Designing an antibody against a molybdopterin synthase sulfur carrier subunit

The starting design was an antibody Fv of 235 residues, with a heavy chain (HC) and a light chain (LC): VH: EVQLVESGAEVKKPGSSVKVSCMASGGSVSDLDFSWVRQAPGQGLEWMGGIYPMLGYKNYAQKFQGRVTITADASTSTVYMELSSLRSEDTAVYYCARIDYDDDSKKGGEFMDVWGQGTTVTVSS VL: QSALTQPASLSGSPGQSITISCSGSSSNFRGRNGVSWYQQHPGKAPKLIIYDNSKRASGVSDRLSGSKSGTTASLTISGLQAEDEADYYCSSIASSNEDVFGGGTKLTVL

Its target was the molybdopterin synthase sulfur carrier subunit from Alphaproteobacteria: MVAVTLWSSLTRFTDGAREVEVQADTVGGVLDGLVADYPGLKPILDSGVSVVVDGEVAPNRHAPVPEGAEVYLMQRLKGG

Folding the sequences together gives this model.
Amino acid sequence: MVAVTLWSSLTRFTDGAREVEVQADTVGGVLDGLVADYPGLKPILDSGVSVVVDGEVAPNRHAPVPEGAEVYLMQRLKGG
Amino acid sequence: EVQLVESGAEVKKPGSSVKVSCMASGGSVSDLDFSWVRQAPGQGLEWMGGIYPMLGYKNYAQKFQGRVTITADASTSTVYMELSSLRSEDTAVYYCARIDYDDDSKKGGEFMDVWGQGTTVTVSS
Amino acid sequence: QSALTQPASLSGSPGQSITISCSGSSSNFRGRNGVSWYQQHPGKAPKLIIYDNSKRASGVSDRLSGSKSGTTASLTISGLQAEDEADYYCSSIASSNEDVFGGGTKLTVL
């Protein structure tokens, strides 16, 4: 299980939770697990987000997520 | 301090459209999230929809889906709500409100903490 | 429609305490989504008074308090004063796509 930290405006999609747990070992698995548990996130995540694993922005969906990693989502900046 | 100022009262004919504006000061609309809520005379508050500019996301109450459009214009710091195919039961005061979030890092929640003064829309033949 | 049920009206005398209930179902009081309360004086915009079930908005008197237990949220106003005479609405998120308001309670201070 990996704890994923979400930014505040996503909480309407996660029943008010800022941290959620998913079972995954890759960035793609984290995103898929979030959508499986919280389907309302799909349009947001499909539009593109950054996933940060232990302080580093993951380059793609295949990036590994080790056990005990700190994982959080960041909004991508548009136009700026 | 965020403040919201709405456009002036409107009188409309049935079948037409109305577009209410909500100008935000004290912040950029691209960094703020908004709801539109209406209140018919003598009635309660009715949520119409919201816009989340940084998410690129909008949601509309099912009752208004297909008739309501909410947009934001960062260059004028203004949010708009357009309601089409107006009927007499659309006579109401229309409020914009800023959505804000609980600071608690372990819990989330959203609420409407800053409200515009309301725009009266009257639909009459 | 995800209705939150409030009494249509309540009254109290100055100095009394009064409690306004807001009853939902498990489907429209979901998860950790908090209940908010709004006060509306005649001819004015609504004003946030309570968020996240029990937290007071900035500048709101400590005479106002909120709580939630099960599928019922409560707003309590102690030491009623004339300025407390208003309409009160509870609100919560019913789904990712819909917010919901209670029907409102007209509070009269006699």

None of these antibodies was made or assayed, so every structure and binding effect here is a prediction. Numbering runs sequentially along each chain and follows no antibody scheme. Binder residues carry HC or LC, and residues without a chain label belong to the target.

The antibody sat over a short target helix, Ser8 to Phe13, and the loop after it, Asp15 to Arg18. On the helix, Arg12 formed salt bridges with HC Glu110 and LC Asp99, hydrogen-bonded to HC Tyr52 and the backbone of LC Ser96, and lay against LC Ile93. Phe13 touched HC Tyr57 and LC Ser96, while HC Tyr101 covered Ser8 and Ser9. In the loop, Asp15 paired with LC Arg30 and made backbone hydrogen bonds with LC Arg32 and LC Asn33, and Gly16 made one with HC Gly108. Elsewhere, HC Leu55 rested on Trp7 and Ile44, and HC Met54 reached Gln75.

Each variant was built from, and compared with, the best design so far, called the incumbent.

1. With HC Tyr57Asp + LC Asn33Phe, predicted binding was weaker, and the starting design remained the incumbent. The variant could not be placed reliably on the target, so there were no new contacts to read. One edit put a short, charged side chain where a ring had met Phe13, and the other put a ring where a small polar residue had met Asp15. This variant alone could not show which mattered.

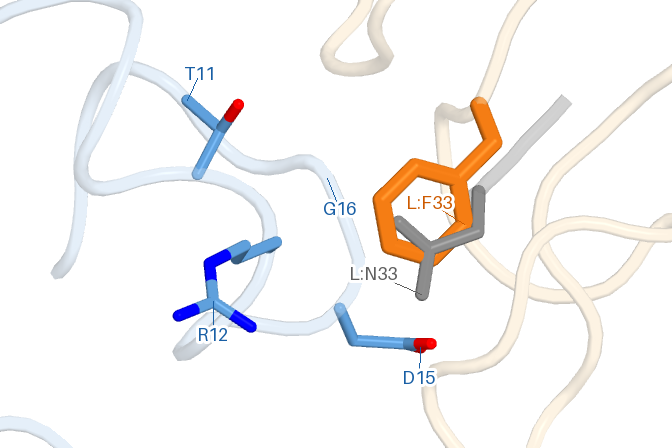
LC Asn33Phe beside target Thr11, Arg12, Asp15 and Gly16, with the old side chain in gray, the new one in orange and the target residues in blue. Throughout, dashed lines are the polar contacts of just the one model drawn; only those that persist from model to model count as bonds in the text.

2. HC Gly109Ala + LC Asn97Met left predicted affinity about the same, and neither edit was kept. HC Ala109 only grazed Thr11, as the glycine had. LC Met97 gained a backbone hydrogen bond to Arg12 and contact with Phe13, and HC Asp104 and HC Lys106 formed hydrogen bonds with Arg18, while HC Met54 stopped packing against Gln75. The added contacts brought no clear net benefit.

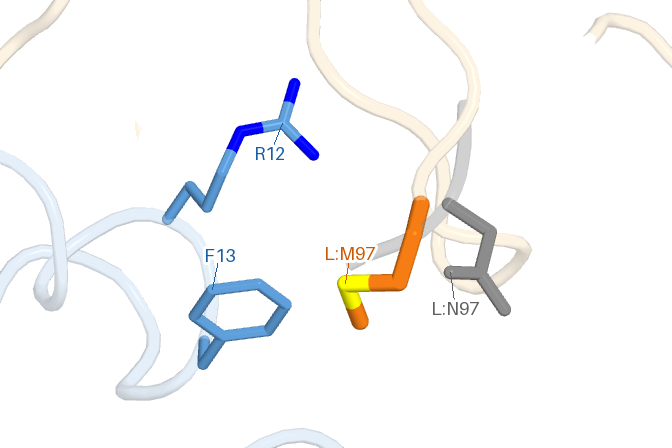
LC Asn97Met with target Arg12 and Phe13.

3. LC Asn33Phe on its own was predicted to bind better and became the incumbent. The asparagine had engaged only Asp15. The phenylalanine gave up that backbone hydrogen bond but spread across Thr11, Arg12, Asp15 and Gly16, suggesting that a broad, flat side chain suits the junction of helix and loop. HC Asp103 also gained hydrogen bonds to Ser8 and Arg18, and HC Ser105 to Arg18, although HC Tyr52 lost its packing against Arg12. The result pointed to HC Tyr57Asp as the harmful edit in variant 1.

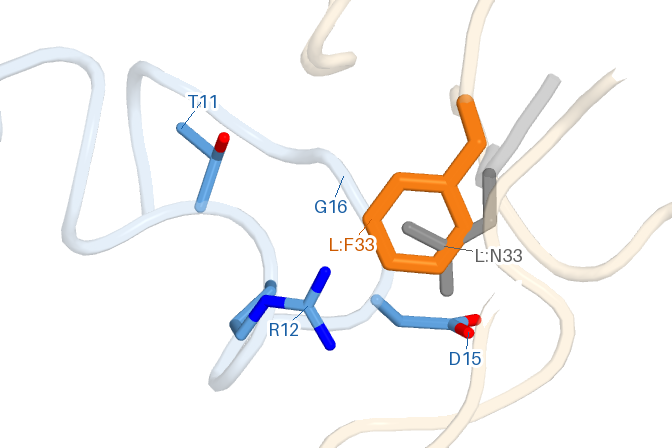
LC Asn33Phe with target Thr11, Arg12, Asp15 and Gly16.

4. HC Leu55Ile + HC Glu110Asp + LC Phe33Tyr made the modelled interaction much weaker and was discarded. No dependable binding pose emerged. The edits moved a branch point at the contact with Trp7, Ser9 and Ile44, shortened an acid that had paired with Arg12, and added a hydroxyl to the newly installed ring. All three are usually considered conservative, and any of them could have contributed.

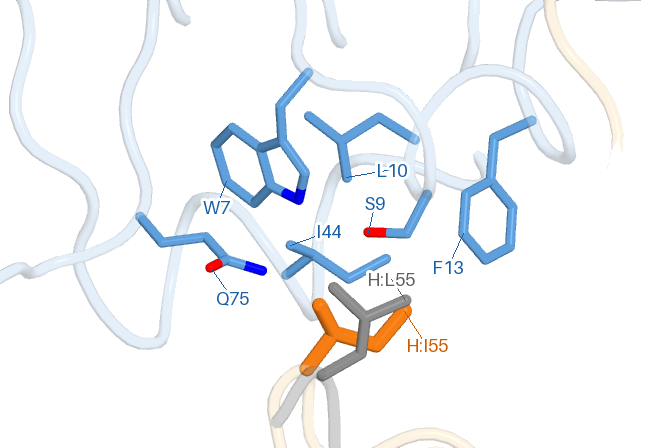
HC Leu55Ile among target Trp7, Ser9, Leu10, Phe13, Ile44 and Gln75.

5. For HC Gly108Thr + LC Ser95Asp + LC Ser96Asn, predicted affinity was lower, so the incumbent stayed. HC Thr108 kept the backbone bond to Gly16 and added a hydrogen bond to Thr11 and contact with Arg18. However, neither new LC residue touched the target consistently, whereas LC Ser96 had met Phe13. HC Ser105 also lost its bond to Arg18, while HC Lys106 gained one. The losses may have outweighed the gains, but no single edit could be blamed.

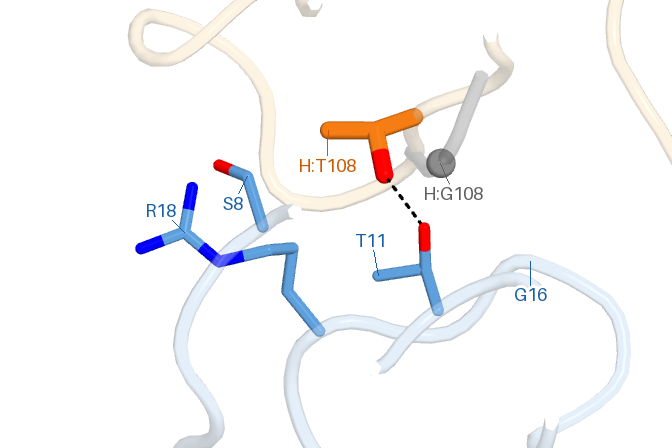
HC Gly108Thr with target Ser8, Thr11, Gly16 and Arg18.

6. LC Ser96Pro was predicted to stabilize the complex and was carried forward. The proline stayed against Phe13 and recovered the backbone hydrogen bond to Arg12 that this position had made in the starting design. HC Tyr57 also came into contact with Arg12. Proline restricts backbone motion, so it may have held CDR-L3 in a shape that suited the helix.

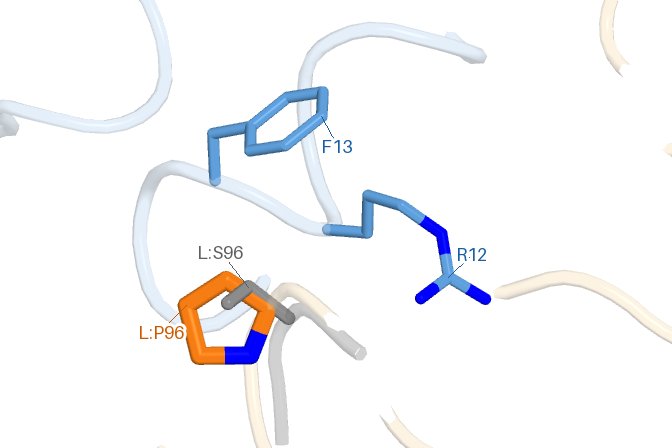
LC Ser96Pro next to target Arg12 and Phe13.

7. HC Leu55Phe was predicted to bind worse and was dropped. In CDR-H2, the leucine had rested on Trp7, Ser9 and Ile44, and the phenylalanine kept those partners while adding Leu10. The contacts therefore did not explain the result. A rigid ring may simply have fitted this largely hydrophobic patch less comfortably than leucine.

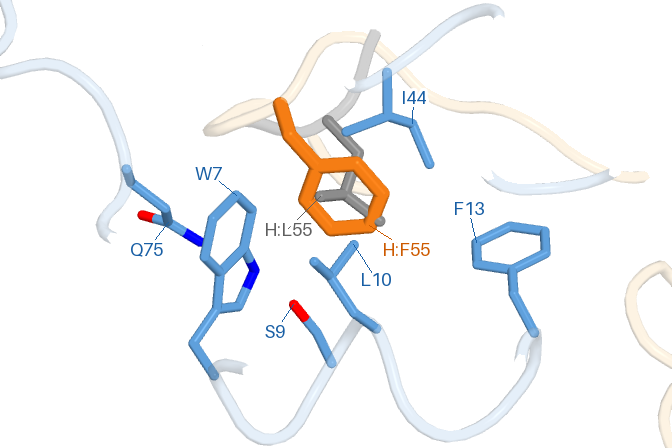
HC Leu55Phe among target Trp7, Ser9, Leu10, Phe13, Ile44 and Gln75.

8. With HC Tyr52Leu, the modelled interaction got weaker, and the tyrosine was retained. It had hydrogen-bonded to Arg12, whereas the shorter, nonpolar leucine found no lasting partner. HC Tyr57 also lost contact with Arg12, though HC Leu55 picked up Leu10. Reduced support for the arginine was the likely cost.

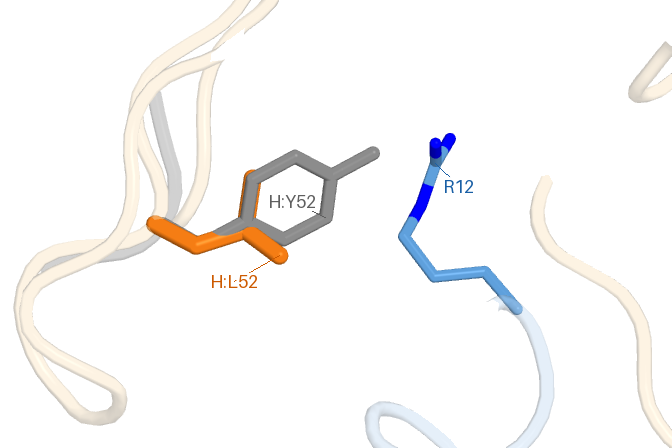
HC Tyr52Leu and target Arg12.

9. HC Tyr52Glu + HC Asp104Tyr + LC Phe33Tyr was predicted to destabilize the complex greatly and was rejected. HC Glu52 bonded to Ser9 in place of Arg12, and HC Tyr104, like the aspartate before it, had no consistent contact. LC Tyr33 preserved the ring's packing and added a hydrogen bond to the backbone of Arg12. Both variants containing this tyrosine had fared very poorly, but each also altered a partner of Arg12, so its own effect remained uncertain.

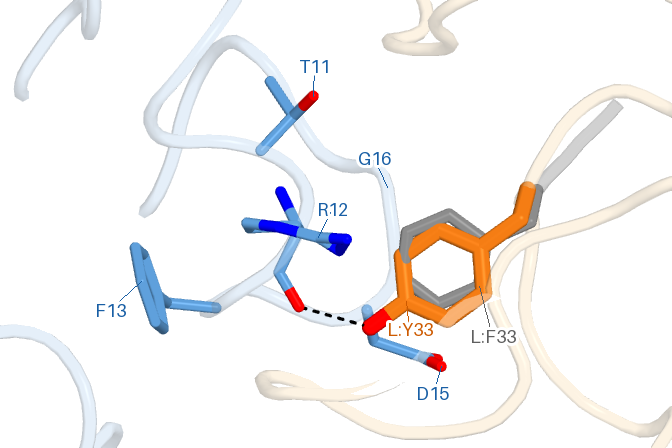
LC Phe33Tyr with target Thr11, Arg12, Phe13, Asp15 and Gly16.

10. HC Tyr52Met lowered predicted affinity, leaving the incumbent in place. The methionine only brushed Ser9 and Arg12, and the hydrogen bond to the arginine was gone. HC Leu55 meanwhile traded Ser9 for Leu10. Leucine, glutamate and methionine had all failed to reproduce the bond, suggesting that this position needed tyrosine's reach together with its hydroxyl.

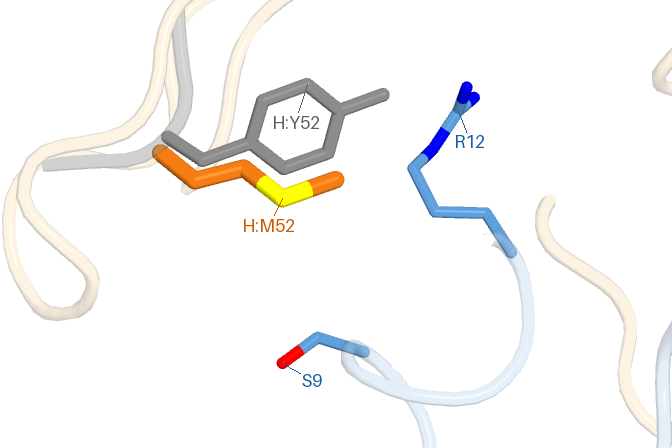
HC Tyr52Met with target Ser9 and Arg12.

11. After LC Ile93Glu, predicted binding was far weaker, and the edit was discarded. An acid near Arg12 might look attractive, but the glutamate formed no salt bridge and scarcely reached the residue that the isoleucine had packed against. LC Pro96 also lost Phe13, and HC Leu55 lost Ser9. Since Arg12 already had acidic partners, the edit probably exchanged useful nonpolar packing for a poorly compensated charge.

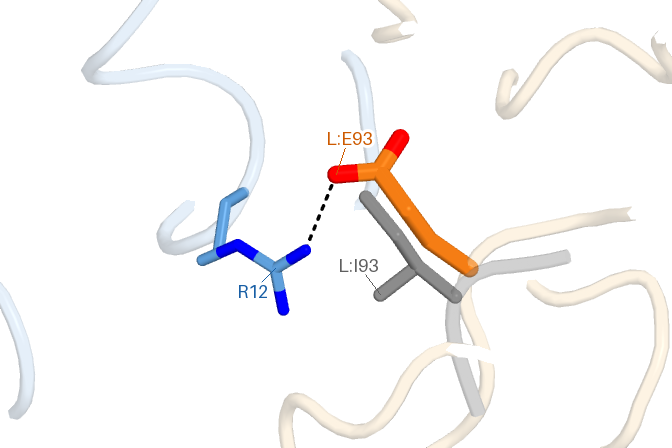
LC Ile93Glu and target Arg12.

12. LC Asn97Gly made no appreciable difference to predicted binding and was not adopted. The asparagine had only skimmed Arg12 and Phe13, and the glycine skimmed Arg12 alone, while HC Tyr57 lost its contact with that arginine. Together with variant 2, this suggested that the side chain at LC position 97 contributed little.

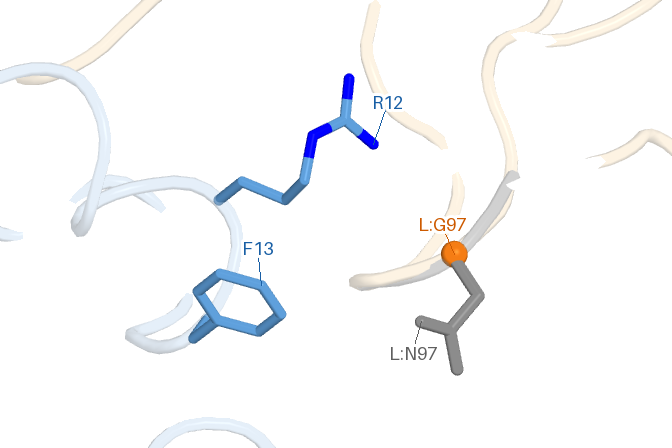
LC Asn97Gly near target Arg12 and Phe13.

13. LC Ile93Val weakened the modelled interaction, so the isoleucine stayed. Valine still lay against Arg12, but it is one carbon smaller and may have filled the space less well. HC Tyr57 again lost contact with Arg12, although the same loss had carried no clear penalty in variant 12. Size, as well as nonpolar character, seemed to matter here.

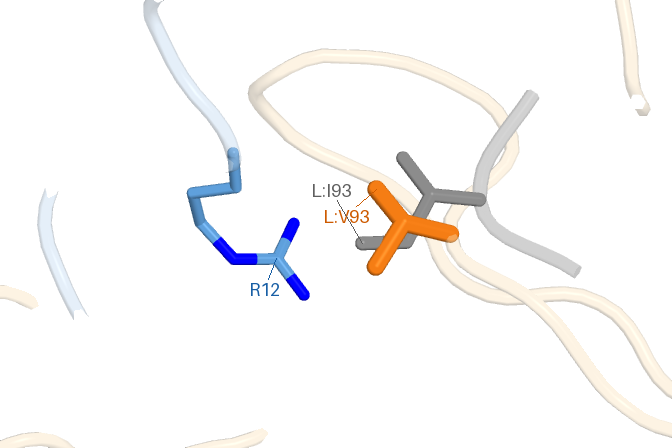
LC Ile93Val and target Arg12.

14. With LC Gly31Pro + LC Arg32Lys, predicted affinity was higher, and both edits entered the incumbent. LC Pro31 had no regular target contact, where the glycine had grazed Asp15. LC Lys32 lost the backbone bond to Asp15 but extended its packing from Gly16 to Ala17. Thr11 gained a backbone hydrogen bond from HC Gly109 and contact with LC Phe33, while HC Leu55 lost Ser9 and LC Pro96 lost Phe13. A stiffer CDR-L1 may have settled better on the target loop, though the two edits were not separated.

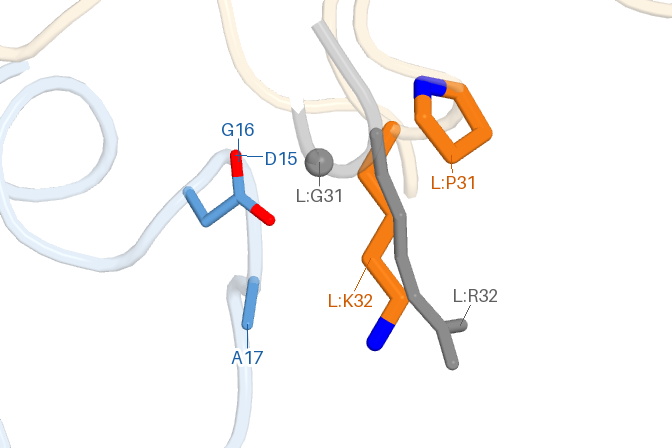
LC Gly31Pro + LC Arg32Lys with target Asp15, Gly16 and Ala17.

15. HC Asp100Glu left the modelled interaction essentially unchanged and was not kept. Neither acid made a persistent target contact from this CDR-H3 position, so the extra length apparently had nothing to gain or disturb.

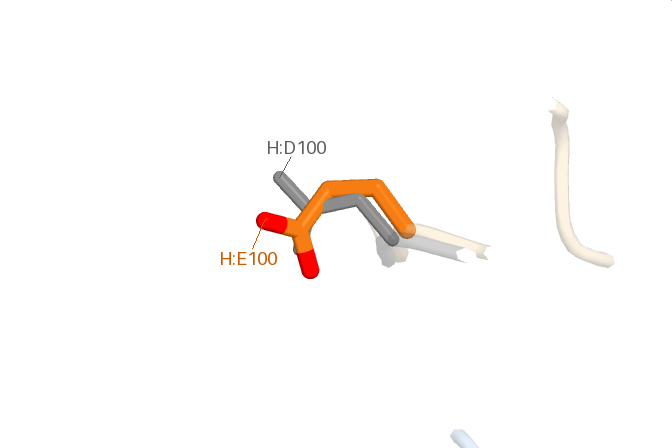
HC Asp100Glu, with no target residue close enough to be drawn.

16. HC Met54Ile + HC Lys107Trp + LC Pro96Val was predicted to bind better and replaced the incumbent. LC Val96 kept the backbone hydrogen bond to Arg12 and restored contact with Phe13, so that bond did not require proline. HC Ile54 touched Gln75 more lightly than the methionine had, and HC Trp107 only grazed Arg18. Nearby, HC Asp102 and HC Asp103 formed new hydrogen bonds with Ser8. The benefit could have come from the Phe13 contact, an adjustment of CDR-H3 or both, and could not be assigned to one edit.

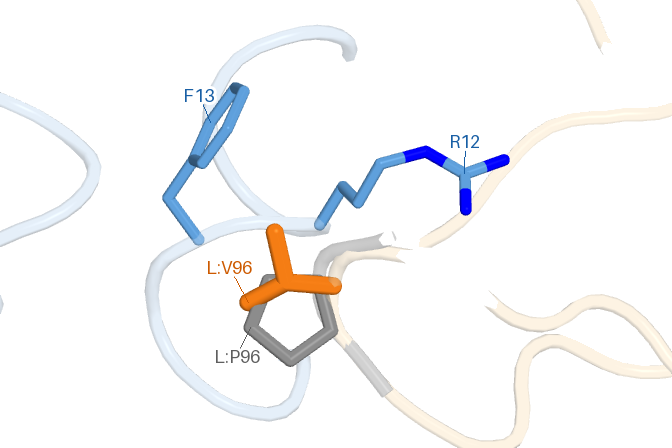
LC Pro96Val next to target Arg12 and Phe13.

Variant 16 was the best design overall, with a confidently modelled interface and much stronger predicted binding than the start. It carried HC Met54Ile + HC Lys107Trp + LC Gly31Pro + LC Arg32Lys + LC Asn33Phe + LC Ser96Val.

Final sequence: VH: EVQLVESGAEVKKPGSSVKVSCMASGGSVSDLDFSWVRQAPGQGLEWMGGIYPILGYKNYAQKFQGRVTITADASTSTVYMELSSLRSEDTAVYYCARIDYDDDSKWGGEFMDVWGQGTTVTVSS VL: QSALTQPASLSGSPGQSITISCSGSSSNFRPKFGVSWYQQHPGKAPKLIIYDNSKRASGVSDRLSGSKSGTTASLTISGLQAEDEADYYCSSIASVNEDVFGGGTKLTVL

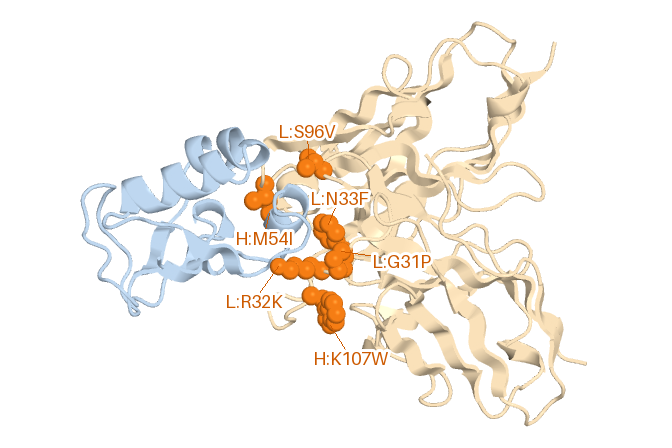
The whole final complex, with the target in pale blue, the binder in pale orange and the side chains that differ from the start as orange spheres.

The predictions favor a binder that surrounds target Arg12 with complementary chemistry: acids at HC 110 and LC 99, a hydrogen-bonding tyrosine at HC 52, isoleucine at LC 93 and a backbone hydrogen bond from LC 96. Single edits support the tyrosine and isoleucine, while the case for the acids rests mainly on their salt bridges. Beside Phe13, the models favor keeping tyrosine at HC 57 and placing a compact nonpolar residue, proline or valine, at LC 96. They also prefer phenylalanine at LC 33, across the junction of helix and loop, and leucine at HC 55, against Ile44. CDR-H3 hydrogen bonds to Ser8, Thr11, Gly16 and Arg18, many involving backbone atoms, round out the interface along with the salt bridge from LC Arg30 to Asp15. Proline at LC 31 and lysine at LC 32 are favored as a pair.

The predictions argue against an acid at LC 93 or HC 57, a smaller side chain at LC 93, phenylalanine at HC 55 and giving up the HC Tyr52 hydrogen bond. Tyrosine at LC 33 is suspect, though it was never tried alone. Extra contacts did not reliably raise predicted affinity, so the models favor adding them only while preserving the close fit around Arg12.